# A minibinder on the strand and helix of a PaaI thioesterase

The surface in question belongs to a PaaI family thioesterase from Lactobacillaceae. It consists of a strand near the N-terminus, the loop that follows, and the end of a neighbouring helix. Such a surface offers both backbone groups for hydrogen bonding and side chains for nonpolar contact. A 94-residue minibinder covers it with its first helix and two strands.

Target sequence: MDLIKYLGIETIELTAQKVRLRLAVTPQVSQPAGLVHGGINCVLAETAASLGASYQLDKNQQAVGSQINTSHLCAVRQGWLWVQATPVRQGRRQEVWIARTYQKSPAETTSLSTVTLSIINST

Starting binder: SWRLRRNTRNLLAGIRFTIRLVGKEHPDFARKLRKLVKKAKKIKSEKQLKKVMKELKKVFKEYEREQKREGVEKFYRFTINEKNAPIVIRTVPN

Here is the predicted structure of the unmutated complex.
């Protein structure tokens, strides 16, 4: 499944050291109270980390999320929601990334995530 | 010179990732991109970098025209940020 395309996530920067994504806030990503569902922060963080981890992989490998820890810091109601992810460690079998969601700048963080990815062989 | 190395590295990573993202379903697109990877590995000047970027833009435009022609509901649009040479990927409606 192409979750990036399904949710309309835009990949704005994809380099060896930084991934930036964004999505438009719509009712599709909102909870009943009109705020962006907190799980969307997790989706953005894991997606950004997973895309970044892909640079190191052979065609017979994949990066699979094994842990995510997310702190939801600020409510988001409308506009664009961004994520910026950078690597902390890029090992042979494991990568760890930090991801920040934001609306104005990464310094004004709306959520903070640590994402651990396992690198596995795919057949 | 360090800017050239950085921008060349970013361009290479972006092209390789594009191949991983959609190359299985688009073998002709992937083949053209692999050809550009080989050229990008040989970049030693800003002139050569700009030439590869120009060729890459043509390959991206060809891909987009094919997606539109096939009538897919949503497709990827690939563009290059010329300042640092990262590839920007957007999901756009047809």
């Amino acid at each position: 499944m192409d979750l990036i395309k399904y949710l309309g996530i835009e990949t704005i920067e994809l380099t060896a050291q930084k991934v930036r994504l964004r999505l438009a806030v719509t009712p599709q990503v909102s909870q009943p109270a009109g705020l962006v569902h907190g799980g969307i922060n997790c989706v953005l963080a894991e997606t950004a980390a997973s895309l970044g981890a892909s640079y190191q992989l052979d065609k017979n490998q994949q990066a699979v999320g094994s842990q995510i820890n997310t702190s939801h810091l600020c409510a988001v109601r409308q506009g664009w929601l961004w994520v910026q992810a950078t690597p902390v460690r890029q090992g042979r079998r494991q990568e760890v990334w930090i991801a920040r969601t934001y609306q104005k700048s990464p310094a004004e963080t709306t959520s903070l995530s640590t994402v651990t990815l396992s690198i596995i062989n795919s057949t | 010179s360090w800017r050239l190395r950085r921008n060349t590295r970013n361009l290479l990573a972006g092209i390789r990732f594009t191949i991983r993202l959609v190359g299985k379903e688009h073998p002709d697109f992937a083949r053209k991109l692999r050809k550009l990877v080989k050229k990008a590995k040989k970049i030693k000047s800003e002139k050569q970098l700009k030439k590869v970027m120009k060729e890459l833009k043509k390959v991206f435009k060809e891909y987009e025209r094919e997606q539109k022609r096939e009538g897919v509901e949503k497709f990827y649009r690939f563009t290059i940020n010329e300042k640092n040479a990262p590839i920007v990927i957007r999901t756009v409606p047809n």

All structures and binding outcomes here are computed, not measured, and may be mistaken. Each trial edits the working design, the best binder so far, and is judged against it.

## The binder's strands and nearby contacts

Trial 1 is I87P, in the binder's second strand, where Ile87 only grazes target Leu14. Predicted recognition of the target is far poorer. The variant has no reliable placement. Proline lacks a backbone NH and restricts the chain's shape, so it probably distorts this strand.

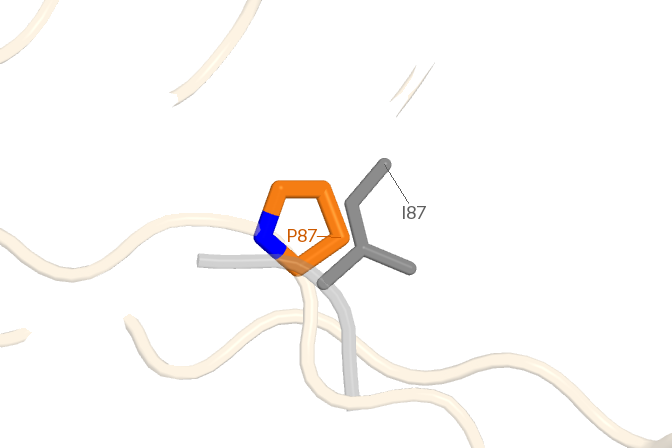
I87P laid onto the earlier pose, with old side chains gray, new ones orange and target residues blue, though none is near enough to draw here. Each close-up shows one of several predicted models, with close polar atoms joined by dashes; the description keeps to bonds found in a majority of the models.

Trial 2, Y76E/I87V, shortens the same isoleucine and replaces first-strand Tyr76, which rests against target Lys5. Engagement is expected to be impaired. No dependable pose emerges. Glutamate could in principle pair with lysine, but the lost ring or the smaller valine may cost more.

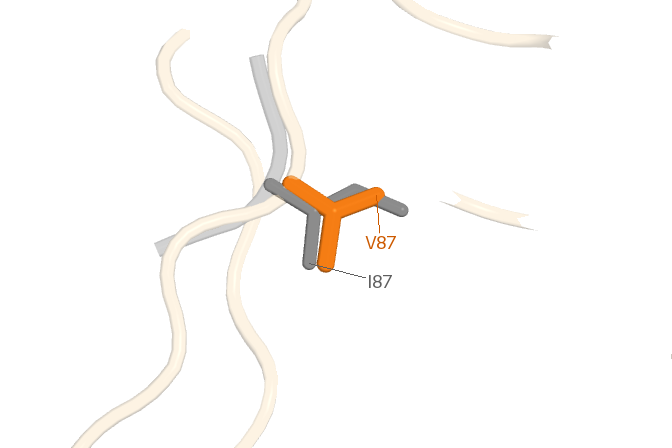
I87V laid onto the earlier pose, with no target residue within drawing range.

Trial 3 is R20L/P86H/R90H. Binder Arg20, in the first helix, hydrogen-bonds to the backbone of target Ser54, Tyr55 and Leu57, and binder Pro86 touches target Thr15. Binder Arg90 forms a salt bridge with target Glu10 and lies against target Ile12, although close to the like-charged target Arg22. Modelled binding deteriorates, and the placement becomes uncertain. Leucine cannot replace arginine's hydrogen bonds, and mostly neutral histidine is a poor salt-bridge partner; either could matter.

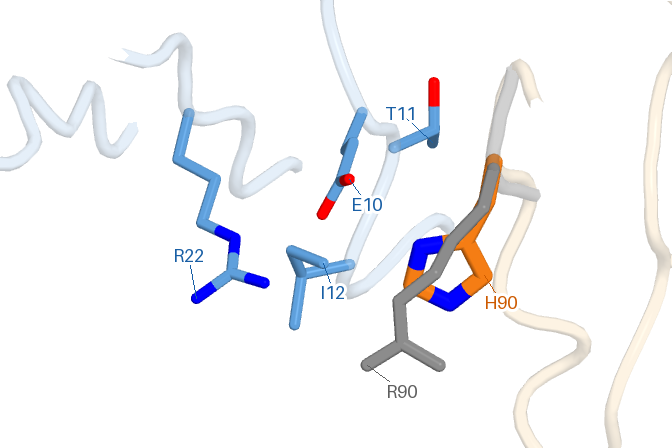
R90H laid onto the earlier pose, beside target Glu10, Thr11, Ile12 and Arg22.

Trial 4, K74S/F75L/Y76F, rewrites the binder's first strand. Lys74 hydrogen-bonds to the backbone of target Lys5, Tyr76 leans on that same residue, and Phe75 has no lasting target contact. Predicted recognition is poorer, with no settled pose. Serine may be too short to stand in for lysine, though the edits cannot be separated.

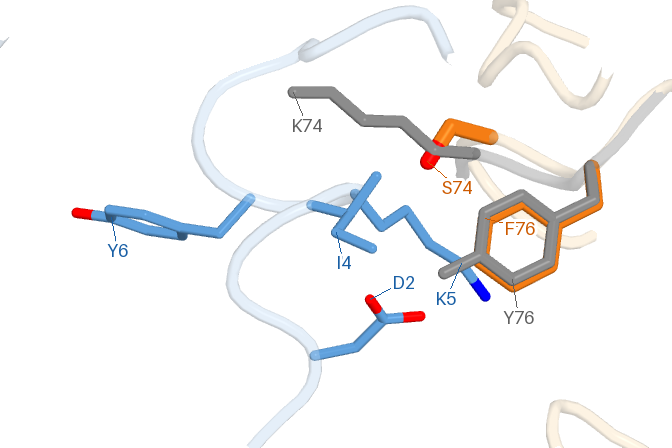
Y76F and K74S laid onto the earlier pose, near target Asp2, Ile4, Lys5 and Tyr6.

## The face of the first helix

Trial 5 is N10F/A13L/P86I. Binder Asn10 and Pro86 both touch target Thr15, while binder Ala13 meets target Tyr55. Engagement will likely be impaired. The model cannot place the variant with assurance, perhaps because larger side chains crowd a close-fitting helix.

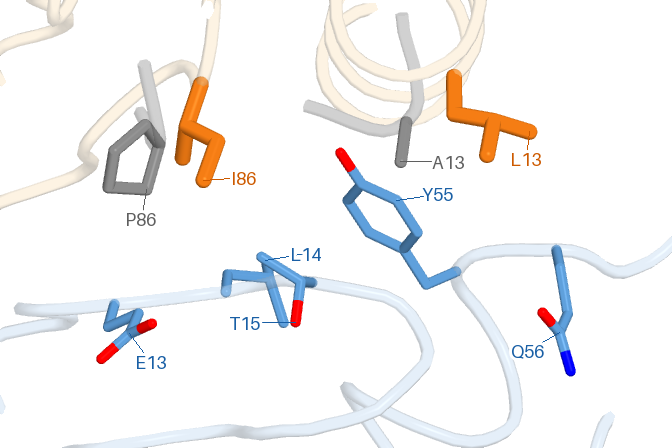
A13L and P86I with target Glu13, Leu14, Thr15, Tyr55 and Gln56.

Trial 6 is N10H/F17H/F75M. Along with binder Asn10 and Phe75, it changes Phe17, whose ring sits among target Leu14, Leu51, Ser54 and Tyr55. Computed binding deteriorates sharply, and no trustworthy pose remains. A polar histidine in this largely nonpolar patch is a plausible cause, though it is not tested alone.

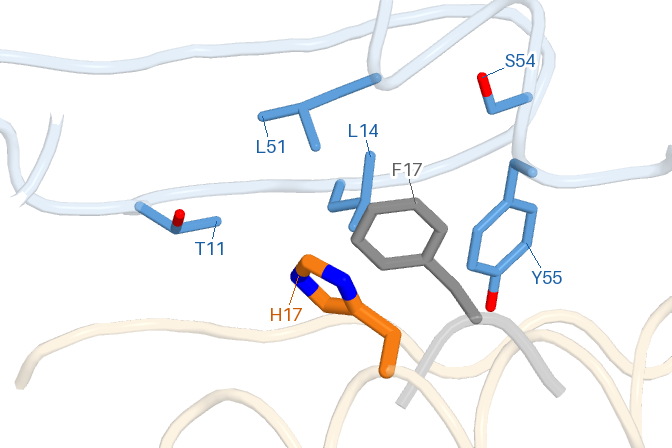
F17H with target Thr11, Leu14, Leu51, Ser54 and Tyr55.

## The far end of the second strand

Trial 7, T91D, replaces a binder threonine that hydrogen-bonds to the backbone of target Ile9. Predicted recognition is essentially intact, and the working design stays as it is. The pose shifts, bringing Asp91 against target Glu10. Binder Phe17 loses target Leu51, binder Val88 loses target Ile12, and binder Ile89 gives up its backbone pairing with target Thr11. The binder seems able to sit in more than one way.

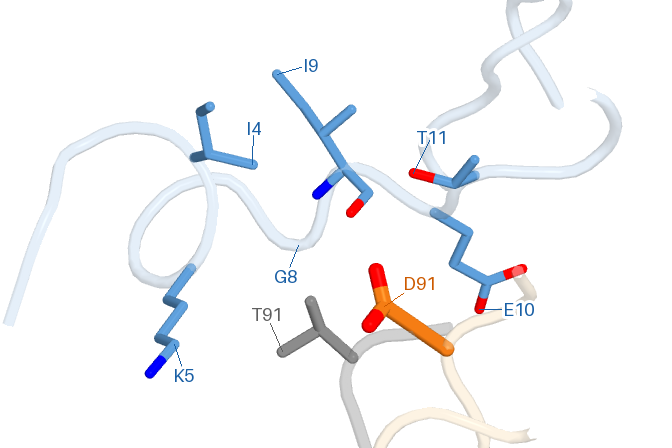
T91D beside target Ile9, Glu10 and Thr11, with Ile4, Lys5 and Gly8 also drawn.

Trial 8, I15M/T91E, changes the same threonine along with first-helix Ile15, which makes no regular target contact. Engagement is expected to be enhanced, and both edits enter the working design.

The pose shifts and sheds the same contacts as before, but now there are gains. Binder Glu91 lies against target Thr11, pairs with it backbone to backbone, and also hydrogen-bonds to its backbone through the side chain. Binder Lys74 forms a salt bridge with target Glu10, binder Ala13 meets target Gln56, and the backbone of binder Ile87 bonds to target Tyr55. Glutamate's extra reach over aspartate may support this arrangement, although Met15, still away from the target, could contribute indirectly.

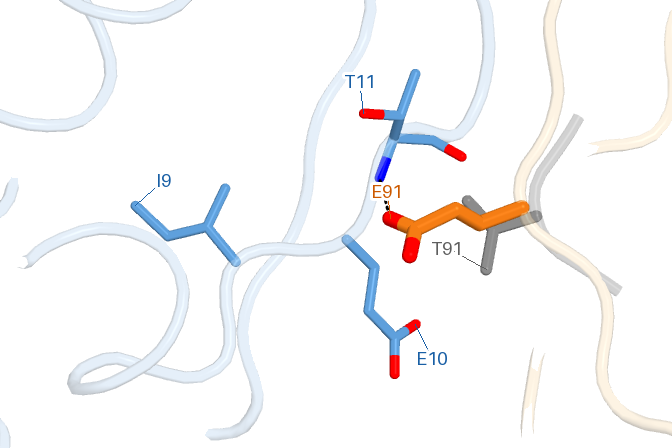
T91E with target Ile9, Glu10 and Thr11, the old binder laid onto the new pose.

## The helices, on and off the interface

Trial 9 is D28R, at a position in the binder's second helix that keeps clear of the target. Modelled binding persists about unchanged, and the edit is not kept. Arginine finds no partner on the target either, which probably explains why reversing the charge matters so little.

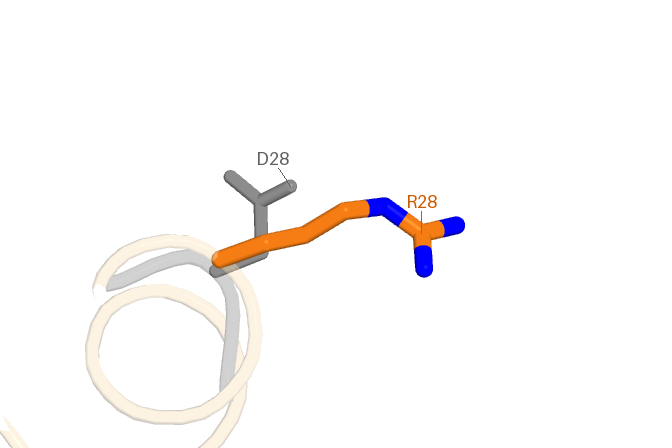
D28R, with no target residue close enough to show.

Trial 10 is N10I/F17L/I89M. In the current pose, binder Asn10 brushes target Gln56, and binder Phe17 contacts target Leu14, Ser54 and Tyr55. Binder Ile89 lies against target Leu14 and pairs with its backbone. Predicted recognition is much poorer, with no credible placement. Leucine may fill the ring's space badly, and methionine favors strands less than isoleucine does.

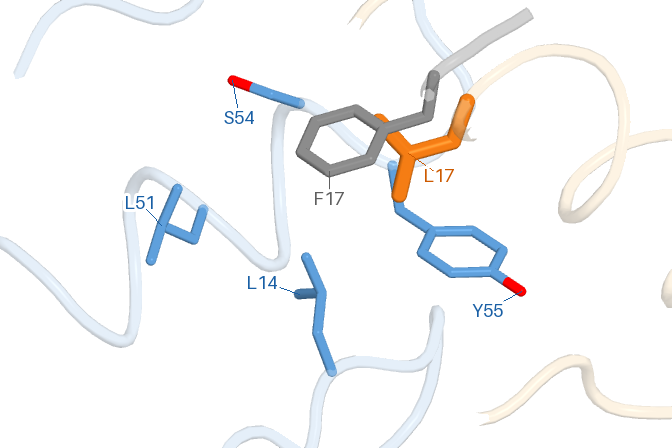
F17L among target Leu14, Leu51, Ser54 and Tyr55.

Trial 11, G14N, adds a side chain where the binder's first helix just skims target Tyr55. Engagement will likely be severely impaired. Asn14 does contact that tyrosine, and binder Arg90 gains a salt bridge with target Glu13. However, binder Arg20 loses its bond to target Ser54, and binder Glu91 no longer nestles against target Thr11. Glycine probably permits a close approach that asparagine obstructs.

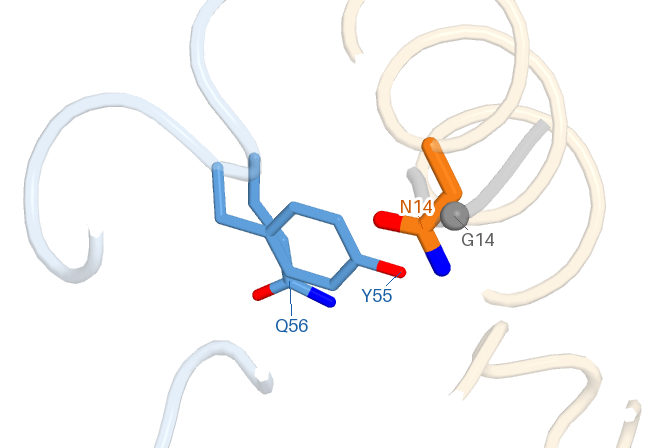
G14N next to target Tyr55 and Gln56.

Trial 12 is T8V/Q67M, in the binder's first and third helices, where neither residue holds a contact with the target. Computed binding deteriorates. The replacements also stay clear of the target, so the contacts offer no explanation.

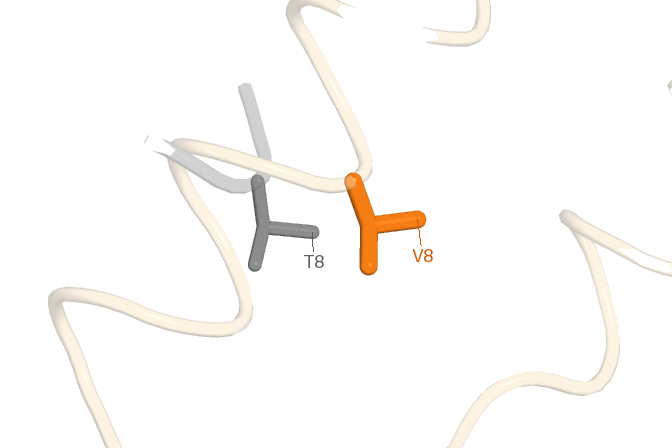
T8V, with no target residue near enough to draw.

Trial 13, N10D, puts a negative charge on the binder residue that brushes target Gln56. Predicted recognition is poorer, even though Asp10 gains a hydrogen bond to that glutamine. The contacts do not account for the loss, but taking a charge out of water may cost more than the bond repays.

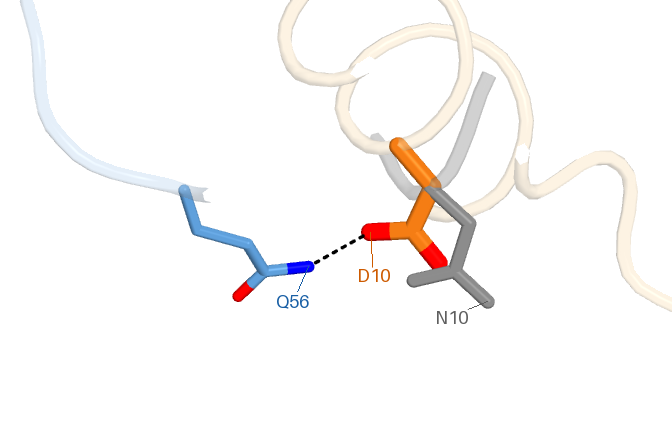
N10D beside target Gln56.

## Around the target's loop and helix end

Trial 14 is A13P/P86M/P93S. Binder Ala13 touches target Gln56, binder Pro86 is only just in reach of target Tyr55, and binder Pro93 has no persistent target contact. Engagement is expected to be enhanced, and all three edits are carried forward.

Pro13 keeps the glutamine contact, and Ser93 remains uninvolved. Met86 spreads across target Thr15, Ala16 and Tyr55, while binder Arg20 gains contact with target Lys59. Methionine's long, flexible chain plausibly suits this surface, but no variant isolates its effect.

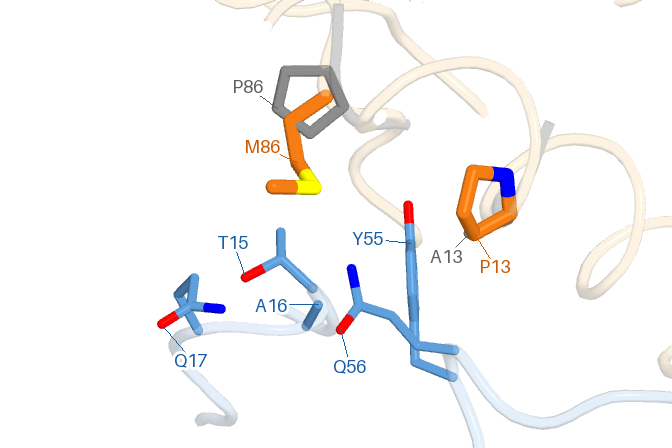
P86M and A13P with target Thr15, Ala16, Gln17, Tyr55 and Gln56.

Trial 15 is R20F/I89K/R90G. Binder Arg20 bonds to the backbone of target Ser54 and Leu57 and touches target Lys59. Binder Ile89 pairs with target Leu14, and binder Arg90 rests on target Ile12 and bonds to its backbone. Modelled binding deteriorates greatly, leaving the pose unresolved. Each edit is suspect: phenylalanine cannot make arginine's hydrogen bonds, lysine brings charge to a nonpolar contact, and glycine loosens a strand.

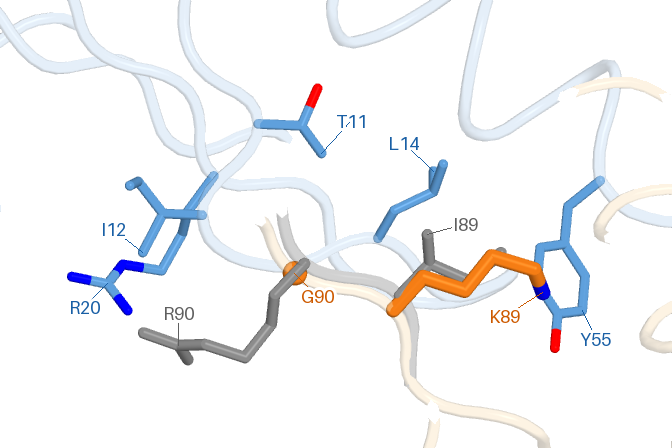
I89K and R90G with target Thr11, Ile12, Leu14, Arg20 and Tyr55.

Trial 16, E82P, alters a binder loop residue that stands apart from the target. Predicted recognition is better, and the edit joins the working design. Pro82 makes no regular target contact either, so the interface does not explain the gain. It may stiffen the loop leading into the second strand.

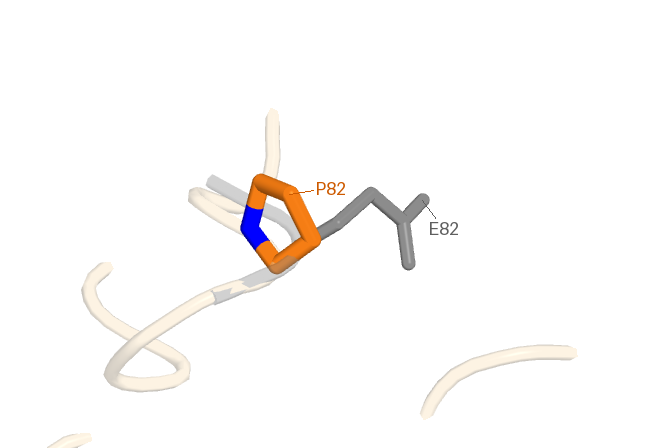
E82P, with no target residue in drawing range.

Trial 17 is I87T/R90V. The backbone of binder Ile87 bonds to target Tyr55, while binder Arg90 now only grazes target Thr11, Ile12 and Glu13. Engagement will likely be heavily impaired. Thr87 keeps the backbone bond and Val90 settles against target Ile12, but binder Met86 loses target Tyr55. These modest changes hardly explain so large a drop, though isoleucine's nonpolar bulk may help position the strand.

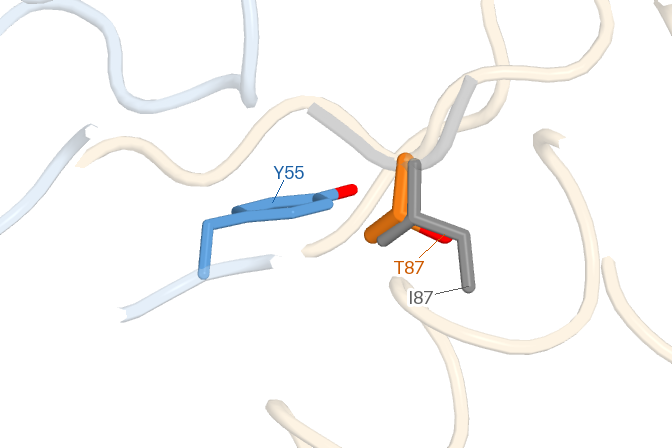
I87T beside target Tyr55.

## What this surface asks of a binder

The best design carries A13P/I15M/E82P/P86M/T91E/P93S. It is predicted to bind far better than the starting binder, with a confidently modelled interface.

Final binder: SWRLRRNTRNLLPGMRFTIRLVGKEHPDFARKLRKLVKKAKKIKSEKQLKKVMKELKKVFKEYEREQKREGVEKFYRFTINPKNAMIVIREVSN

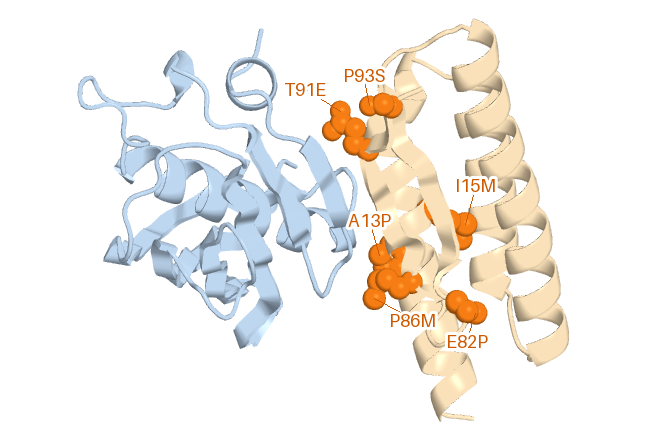
The whole final complex, with the target pale blue, the binder pale orange and side chains that differ from the start as orange spheres.

The predictions favor a binder strand that pairs with the target's backbone, through Ile89 at target Leu14 and Glu91 at target Thr11. Along that strand they favor flexible, nonpolar Met86 over target Thr15, Ala16 and Tyr55, then Ile87 with its backbone bonded to the tyrosine, and Val88 against target Thr15. From the other strand, Lys74 supplies a positive charge for target Glu10.

On the binder's helix, they favor aromatic Phe17 against target Leu14, Ser54 and Tyr55, and Arg20 donating hydrogen bonds to the backbone at the target helix's end. Compact residues suit the close approach, with Pro13 at target Gln56 and glycine at binder position 14. Much of this evidence comes from combined edits or retained contacts, so individual preferences are tentative.

The single edits argue most directly against proline at binder position 87, asparagine at 14 and aspartate at 10. Every combination that replaces binder Phe17, Arg20, Ile89 or Arg90 is also predicted to bind worse, so the predictions favor leaving those residues in place.